# Design review: a minibinder against a bacterial DUF5615 domain-containing protein

The starting design was a 64-residue minibinder that rested its second and third helices against a bacterial DUF5615 domain-containing protein. All structures and binding effects here were computed with a model, not measured.

Target sequence: MGLEAPLFIRLYLDEDVHKRVASALRLRHFDVISAHEVGRWGFSDEEQLTYAATEGRALFTYNTPDYLRVHLDWLQRGKEHYGIIVSDQLPIGETVRRLLNLLNRVTADEMRNEIRWLQAFK

Starting design: MSDREEALEIIDEIEEIVKDMPGGVPEKGVRVLRRNLRRGADPRDALELAKRGLLIARDLKARQ

The two are predicted to dock like this:
């Protein structure tokens, strides 16, 4: 018998997020990759969410309106994902700080099929 | 010491570190890690997950 789903959120940062956010979070022992690090530029928002879901990762983005639309479309179609975190544009340091607050308060199970606003994790 | 016994010791250590930080993932993680062991998870996998959890808990406490 293997382990249940990961305890901590595993994170994927879309191409609008600087790759240094991923490296900063990895220094704090979280499992995080960015679109820049895996060479995923120019993909649509749905393609990015599909990749994140295939990899068992929540997606973090500054592109709030487009991903809200994709999320609502996926709910209607019965498609599942490991979570979406949305934010207004923030400096790298503030983005890291808020993501750490979220990652330390929300489990992977609690994030499944959810959309959450980074603003709630000040 | 077996991997199961070592995992349980690490889980106890995590619980002690986070006892004054309720509601966070490390505290929730203590319950998940213990449940996985009770349900027969591979002790090596449980140990590795516990070790990551310990690093996160220690880092969180050091920065709070």
């Amino acid at each position: 018998m293997g382990l249940e789903a990961p305890l901590f959120i595993r994170l994927y940062l879309d191409e609008d997020v600087h790759k240094r956010v991923a490296s900063a979070l990895r220094l704090r022992h979280f499992d995080v990759i960015s679109a820049h690090e895996v060479g995923r530029w120019g993909f649509s928002d749905e393609e990015q969410l599909t990749y994140a879901a295939t990899e068992g990762r929540a997606l973090f983005t500054y592109n709030t309106p487009d991903y809200l639309r994709v999320h609502l479309d996926w709910l209607q179609r019965g498609k599942e994902h490991y979570g979406i975190i949305v934010s207004d544009q923030l400096p790298i340091g503030e983005t890291v700080r808020r993501l750490l607050n979220l990652l330390n308060r929300v489990t992977a199970d609690e994030m499944r099929n959810e959309i959450r606003w980074l603003q709630a994790f000040k | 010491m077996s991997d199961r016994e070592e995992a349980l010791e690490i889980i106890d250590e995590i619980e002690e570190i986070v006892k004054d930080m309720p509601g966070g993932v490390p505290e929730k993680g203590v319950r998940v890690l213990r449940r996985n062991l009770r349900r027969g998870a591979d002790p090596r996998d449980a140990l590795e997950l516990a070790k990551r959890g310990l690093l996160i808990a220690r880092d969180l406490k050091a920065r709070q």

On binder helix 2, Val25 sat among target Leu7, Phe8 and Asn104 through Thr107, with a backbone hydrogen bond to target Asn104. Binder Lys28 formed a salt bridge with target Glu110. On helix 3, binder Ile56 lay against target Phe8, His29 and Phe30, and binder Asp59 paired with target Arg28.

Each variant was built from and compared with the best design so far, called the reference. Residues below belong to the binder unless marked as the target's.

## Helix 2 and its surroundings

The first variant put glutamate in place of Val25, arginine in place of Asn36 and serine in place of Arg39. Think of it as a large downgrade to predicted binding. The model could not place it reliably. Burying a charge in valine's partly hydrophobic site was a plausible cause, though not an isolated one.

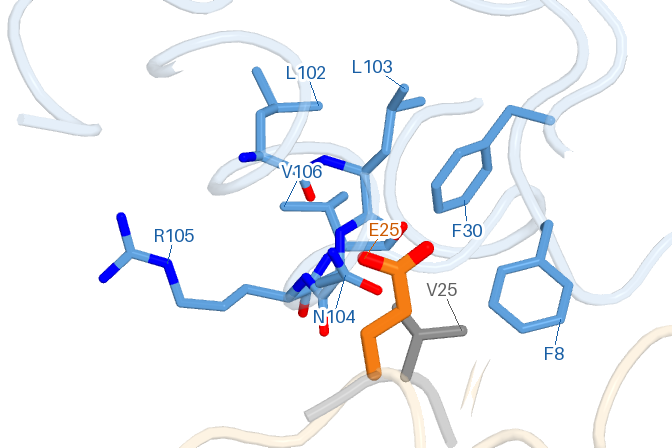
Glutamate in place of Val25, overlaid on the reference pose near target Phe8 and Asn104, with the old side chain gray, the new one orange and target residues blue. These views use one predicted model apiece and draw its polar contacts as dashes; only those that persist from model to model count as bonds in the text.

Serine in place of Val25, arginine in place of Lys28 and threonine in place of Arg39 were together strongly unfavorable for modelled binding. No dependable pose emerged. Like the previous variant, this one gave up both valine's nonpolar side chain and the Arg39 salt bridge to target Glu4.

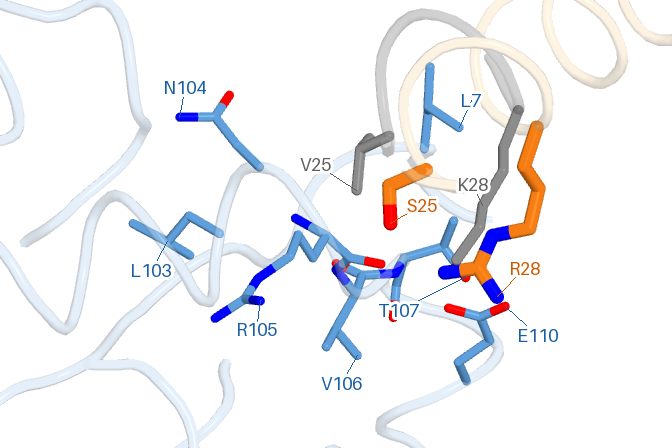
Serine at 25 and arginine at 28, overlaid on the reference pose near target Leu7 and Glu110.

Bottom line on leucine in place of Gly29 with lysine in place of Leu49: greatly improved predicted binding. Glycine had only grazed target Leu7, whereas leucine lay against target Leu7 and Phe8, probably filling a hydrophobic gap. Position 49 traded packing with target Leu3 for a faint contact with target Glu4. Elsewhere, Pro26 met target Phe8, and Asp59 and Arg63 gained hydrogen bonds to target His29 and Asn101, respectively. Neither substitution was tested alone, and both entered the reference.

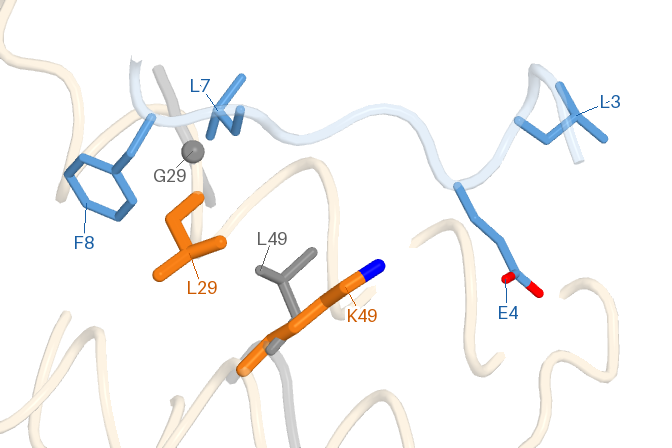
Leucine at 29 and lysine at 49, with target Leu3, Glu4, Leu7 and Phe8.

For alanine in place of Asn36, computed binding was lower. Alanine settled against target Leu3, which asparagine had only brushed, and Asp45 and Lys49 joined it there. Arg63, however, lost its hydrogen bond to target Asn101, which may have outweighed those gains.

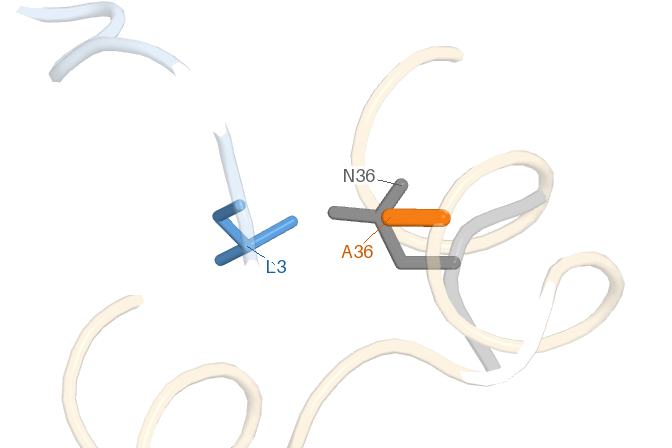
Alanine in place of Asn36, with target Leu3.

## The loop before helix 2 and the helical faces

On a quick pass, histidine in place of Gly24, glutamine in place of Pro26 and serine in place of Leu55 seemed to hurt predicted binding badly. Pro26 had contacted target Phe8, and Leu55 target His29. The new pose was too uncertain to show which change mattered.

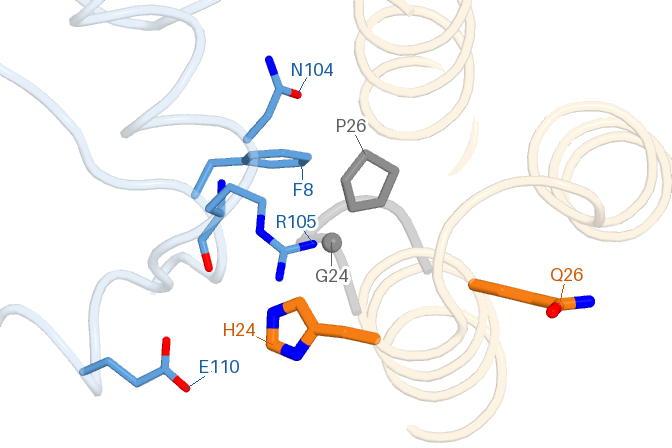
Histidine at 24 and glutamine at 26, overlaid on the reference pose near target Phe8, Asn104 and Arg105.

Think of threonine in place of Gly24 as an upgrade to modelled binding. Both residues made only glancing contact with target Asn104 and Arg105, so the contacts did not explain the gain. This variant became the reference.

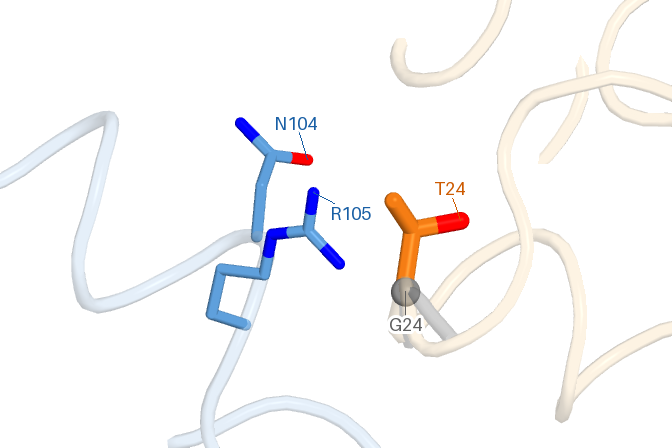
Threonine in place of Gly24, with target Asn104 and Arg105.

Alanine in place of Asn36, tried on this new background, was about neutral for predicted binding. Asparagine had no lasting target contact here, while Ala36 and Ala41 both reached target Leu3. That extra packing again brought no evident benefit, and the reference stood.

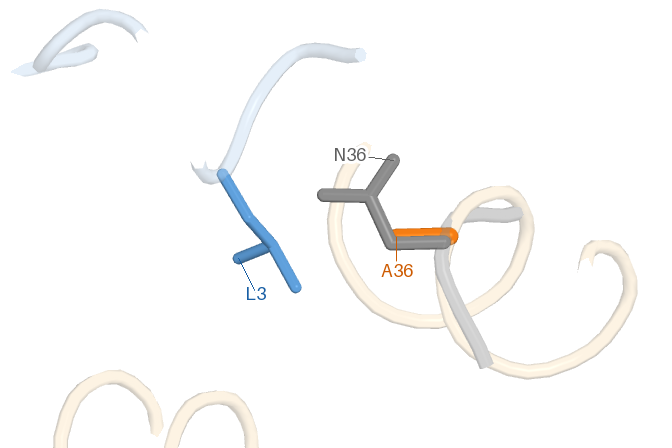
Alanine at 36, with target Leu3.

Bottom line on alanine in place of Asn36, asparagine in place of Arg52 and threonine in place of Arg63: improved computed binding. Position 36 stayed clear of the target, and Asn52 preserved arginine's hydrogen bond to the backbone of target His29. Arg63 had touched target Leu100 but lay near the positive charge of target Arg28, whereas threonine made no lasting contact. Relief of that repulsion may have helped, although its share was not isolated. All three substitutions were carried forward.

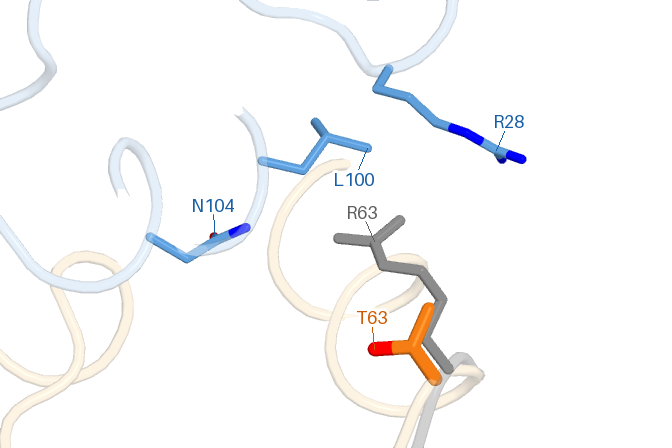
Threonine in place of Arg63, with target Arg28, Leu100 and Asn104.

## Helix 3 and the start of helix 2

For proline in place of Leu55, methionine in place of Leu60 and arginine in place of Ala62, predicted binding was lower. Positions 55 and 60 still met target His29 and Asn104, but Arg62 brought a like charge near target Arg28. Val32 lost contact with target Leu7, and Asn52 lost its hydrogen bond. Repulsion, or proline distorting the helix, could have been responsible.

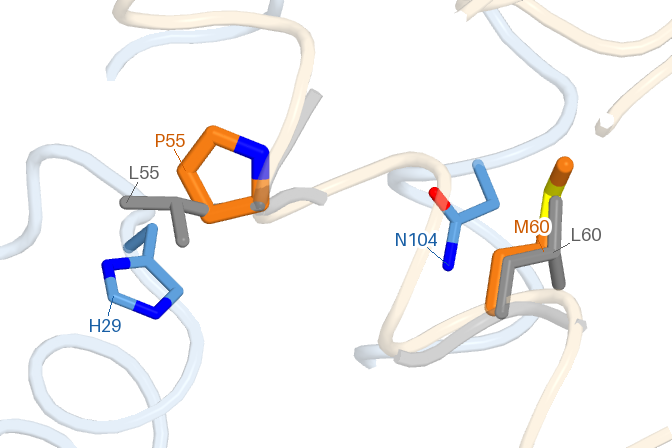
Proline at 55 and methionine at 60, with target His29 and Asn104.

At a glance, glutamine in place of Gly23, isoleucine in place of Val25 and asparagine in place of Lys28 seemed to hurt modelled binding severely. The binder found no convincing placement. Isoleucine may have crowded valine's site, and neutral asparagine could not replace the salt bridge to target Glu110.

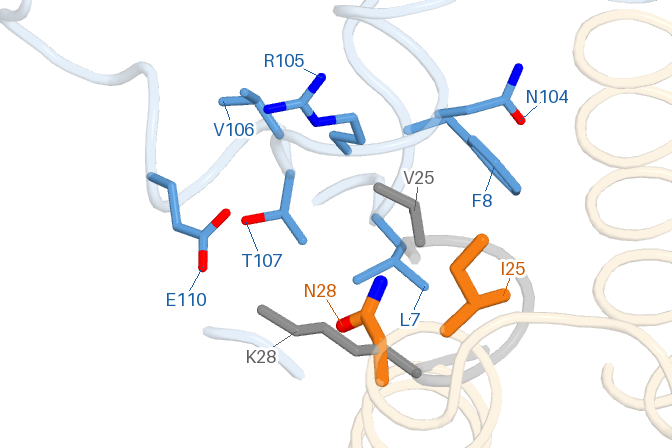
Isoleucine at 25 and asparagine at 28, overlaid on the reference pose near target Phe8, Thr107 and Glu110.

Think of serine in place of Leu55 with alanine in place of Leu60 as roughly neutral for predicted binding. Serine still met target His29, while alanine kept only a trace of the contact with target Asn104. Neither leucine appeared essential, but the reference was retained.

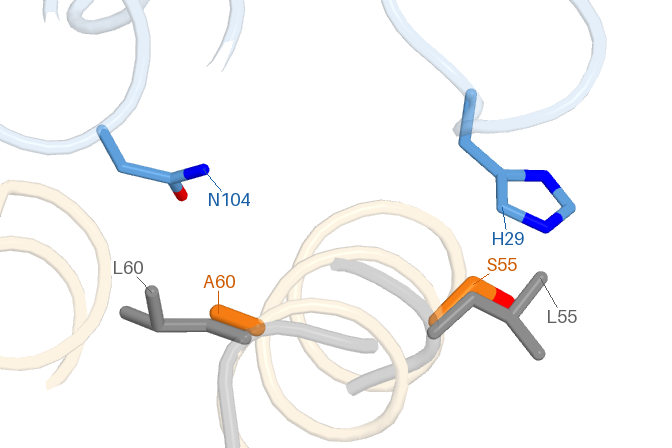
Serine at 55 and alanine at 60, with target His29 and Asn104.

Glutamate in place of Lys28 was highly unfavorable for computed binding. Lysine had leaned on target Thr107 and paired with target Glu110, and the variant could not be positioned with any certainty. Reversing the charge probably turned attraction into repulsion.

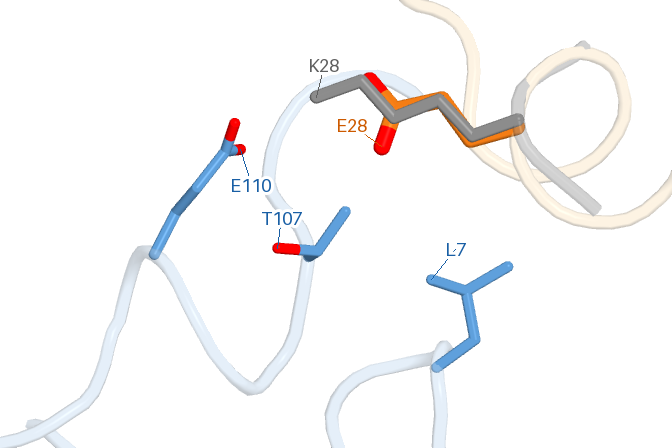
Glutamate in place of Lys28, overlaid on the reference pose near target Thr107 and Glu110.

Bottom line on leucine in place of Asn52, methionine in place of Leu60 and arginine in place of Thr63: poorer predicted binding. Leu52 reached target Phe8 but gave up the hydrogen bond to target His29, which also lost contact with Ile56. Met60 stayed against target Asn104, and Arg63 restored the like charge beside target Arg28. The costs apparently exceeded the value of new hydrogen bonds from Pro22 and Lys28 to target Arg105.

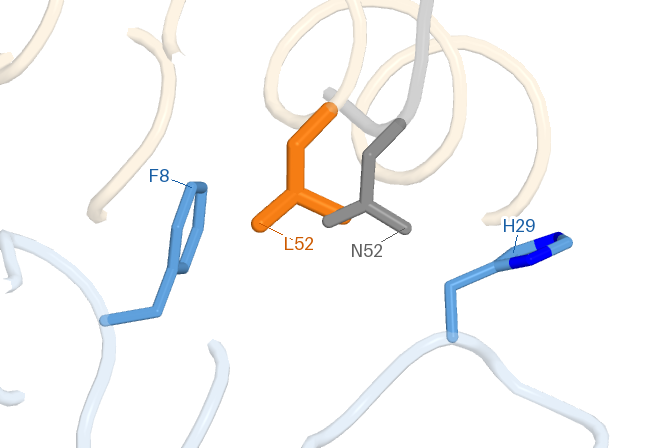
Leucine in place of Asn52, with target Phe8 and His29.

## Along the target's N-terminal segment

For tryptophan in place of Leu29, modelled binding was far lower. Tryptophan contacted target Leu7 and Phe8 just as leucine had, so the contacts alone did not explain the drop. The rigid ring may have been too bulky to fit well.

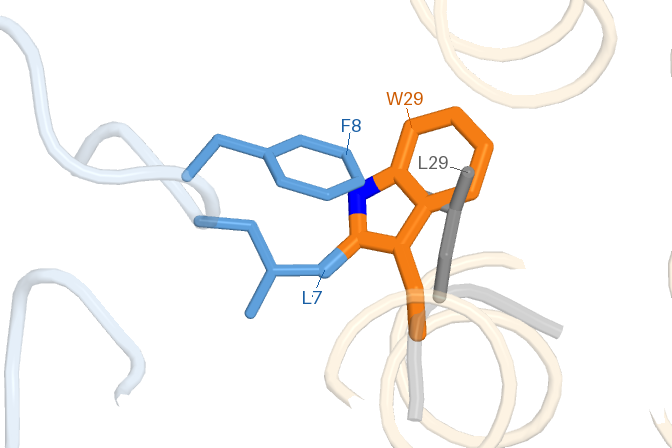
Tryptophan in place of Leu29, with target Leu7 and Phe8.

On a quick pass, phenylalanine in place of Pro26, tyrosine in place of Lys28 and isoleucine in place of Leu29 seemed to hurt predicted binding greatly. No trustworthy pose remained. Losing the charge that paired with target Glu110 and reshaping the surface facing target Leu7 and Phe8 were both plausible causes.

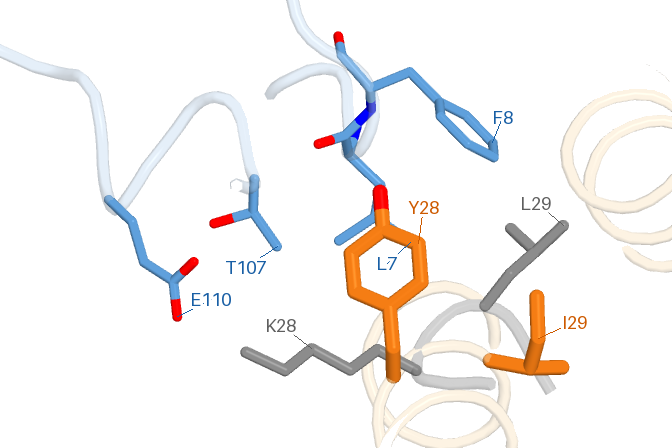
Tyrosine at 28 and isoleucine at 29, overlaid on the reference pose near target Leu7, Phe8 and Glu110.

Tyrosine in place of Pro26 was strongly unfavorable for computed binding. It kept the contact with target Phe8 and added a hydrogen bond to target Asn104. However, Val25 and Val32 parted from target Leu7, and Leu29 from target Phe8, suggesting that the ring wedged the hydrophobic surfaces apart.

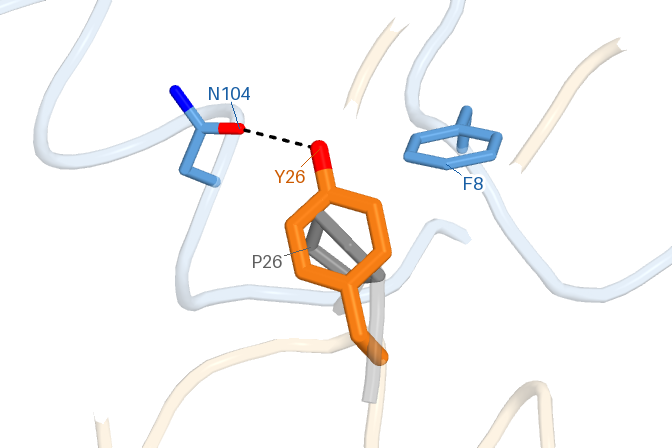
Tyrosine in place of Pro26, with target Phe8 and Asn104.

Bottom line on valine in place of Arg39, valine in place of Ala41 and alanine in place of Lys49: much poorer predicted binding. None of the old residues had consistently touched the target. Val41 now lay against target Gly2 and Leu3, while Val39 and Ala49 skimmed target Met1 and Leu3, respectively. These contacts left the loss unexplained.

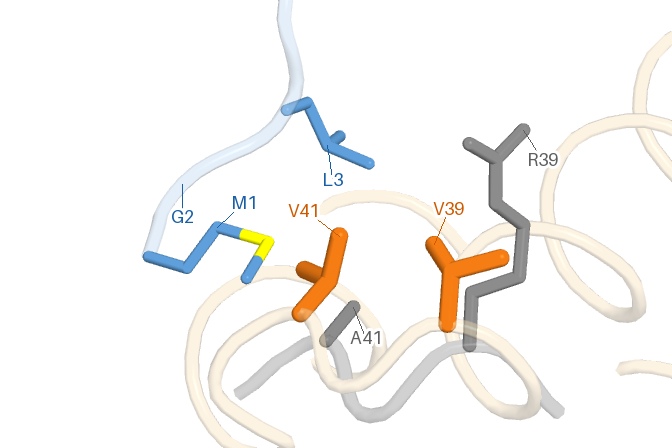
Valines at 39 and 41, with target Met1, Gly2 and Leu3.

## The whole interface

The best design carried Thr24, Leu29, Ala36, Lys49, Asn52 and Thr63. It was predicted to bind far better than the start, with a confidently modelled interface.

Final design: MSDREEALEIIDEIEEIVKDMPGTVPEKLVRVLRRALRRGADPRDALEKAKNGLLIARDLKATQ

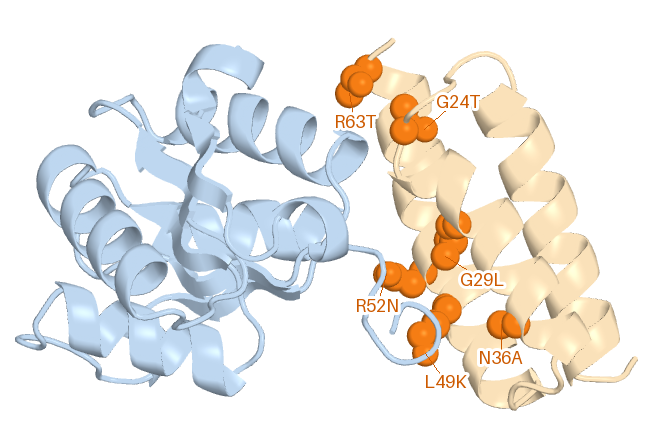
The final complex, with the target pale blue, the binder pale orange and side chains that differ from the start as orange spheres.

The predictions favored a compact hydrophobic cluster against target Leu7 and Phe8, made of Val25, Pro26, Leu29 and Val32. They also favored threonine at 24 and a positive lysine at 28 facing target Glu110. On helix 3, the preferred design kept hydrophobic Ile56, a hydrogen bond from position 52 to the backbone of target His29, and acidic Asp59 opposite target Arg28, although Val32, Ile56 and Asp59 were never varied. Positions 55 and 60 tolerated smaller side chains, and added contact with target Leu3 showed no benefit.

The clearest things to avoid, according to the predictions, were large aromatic rings at 26 or 29 and a negative charge at 28. Combined substitutions also argued, less directly, against replacing Val25, putting proline in helix 3 or placing arginine near target Arg28.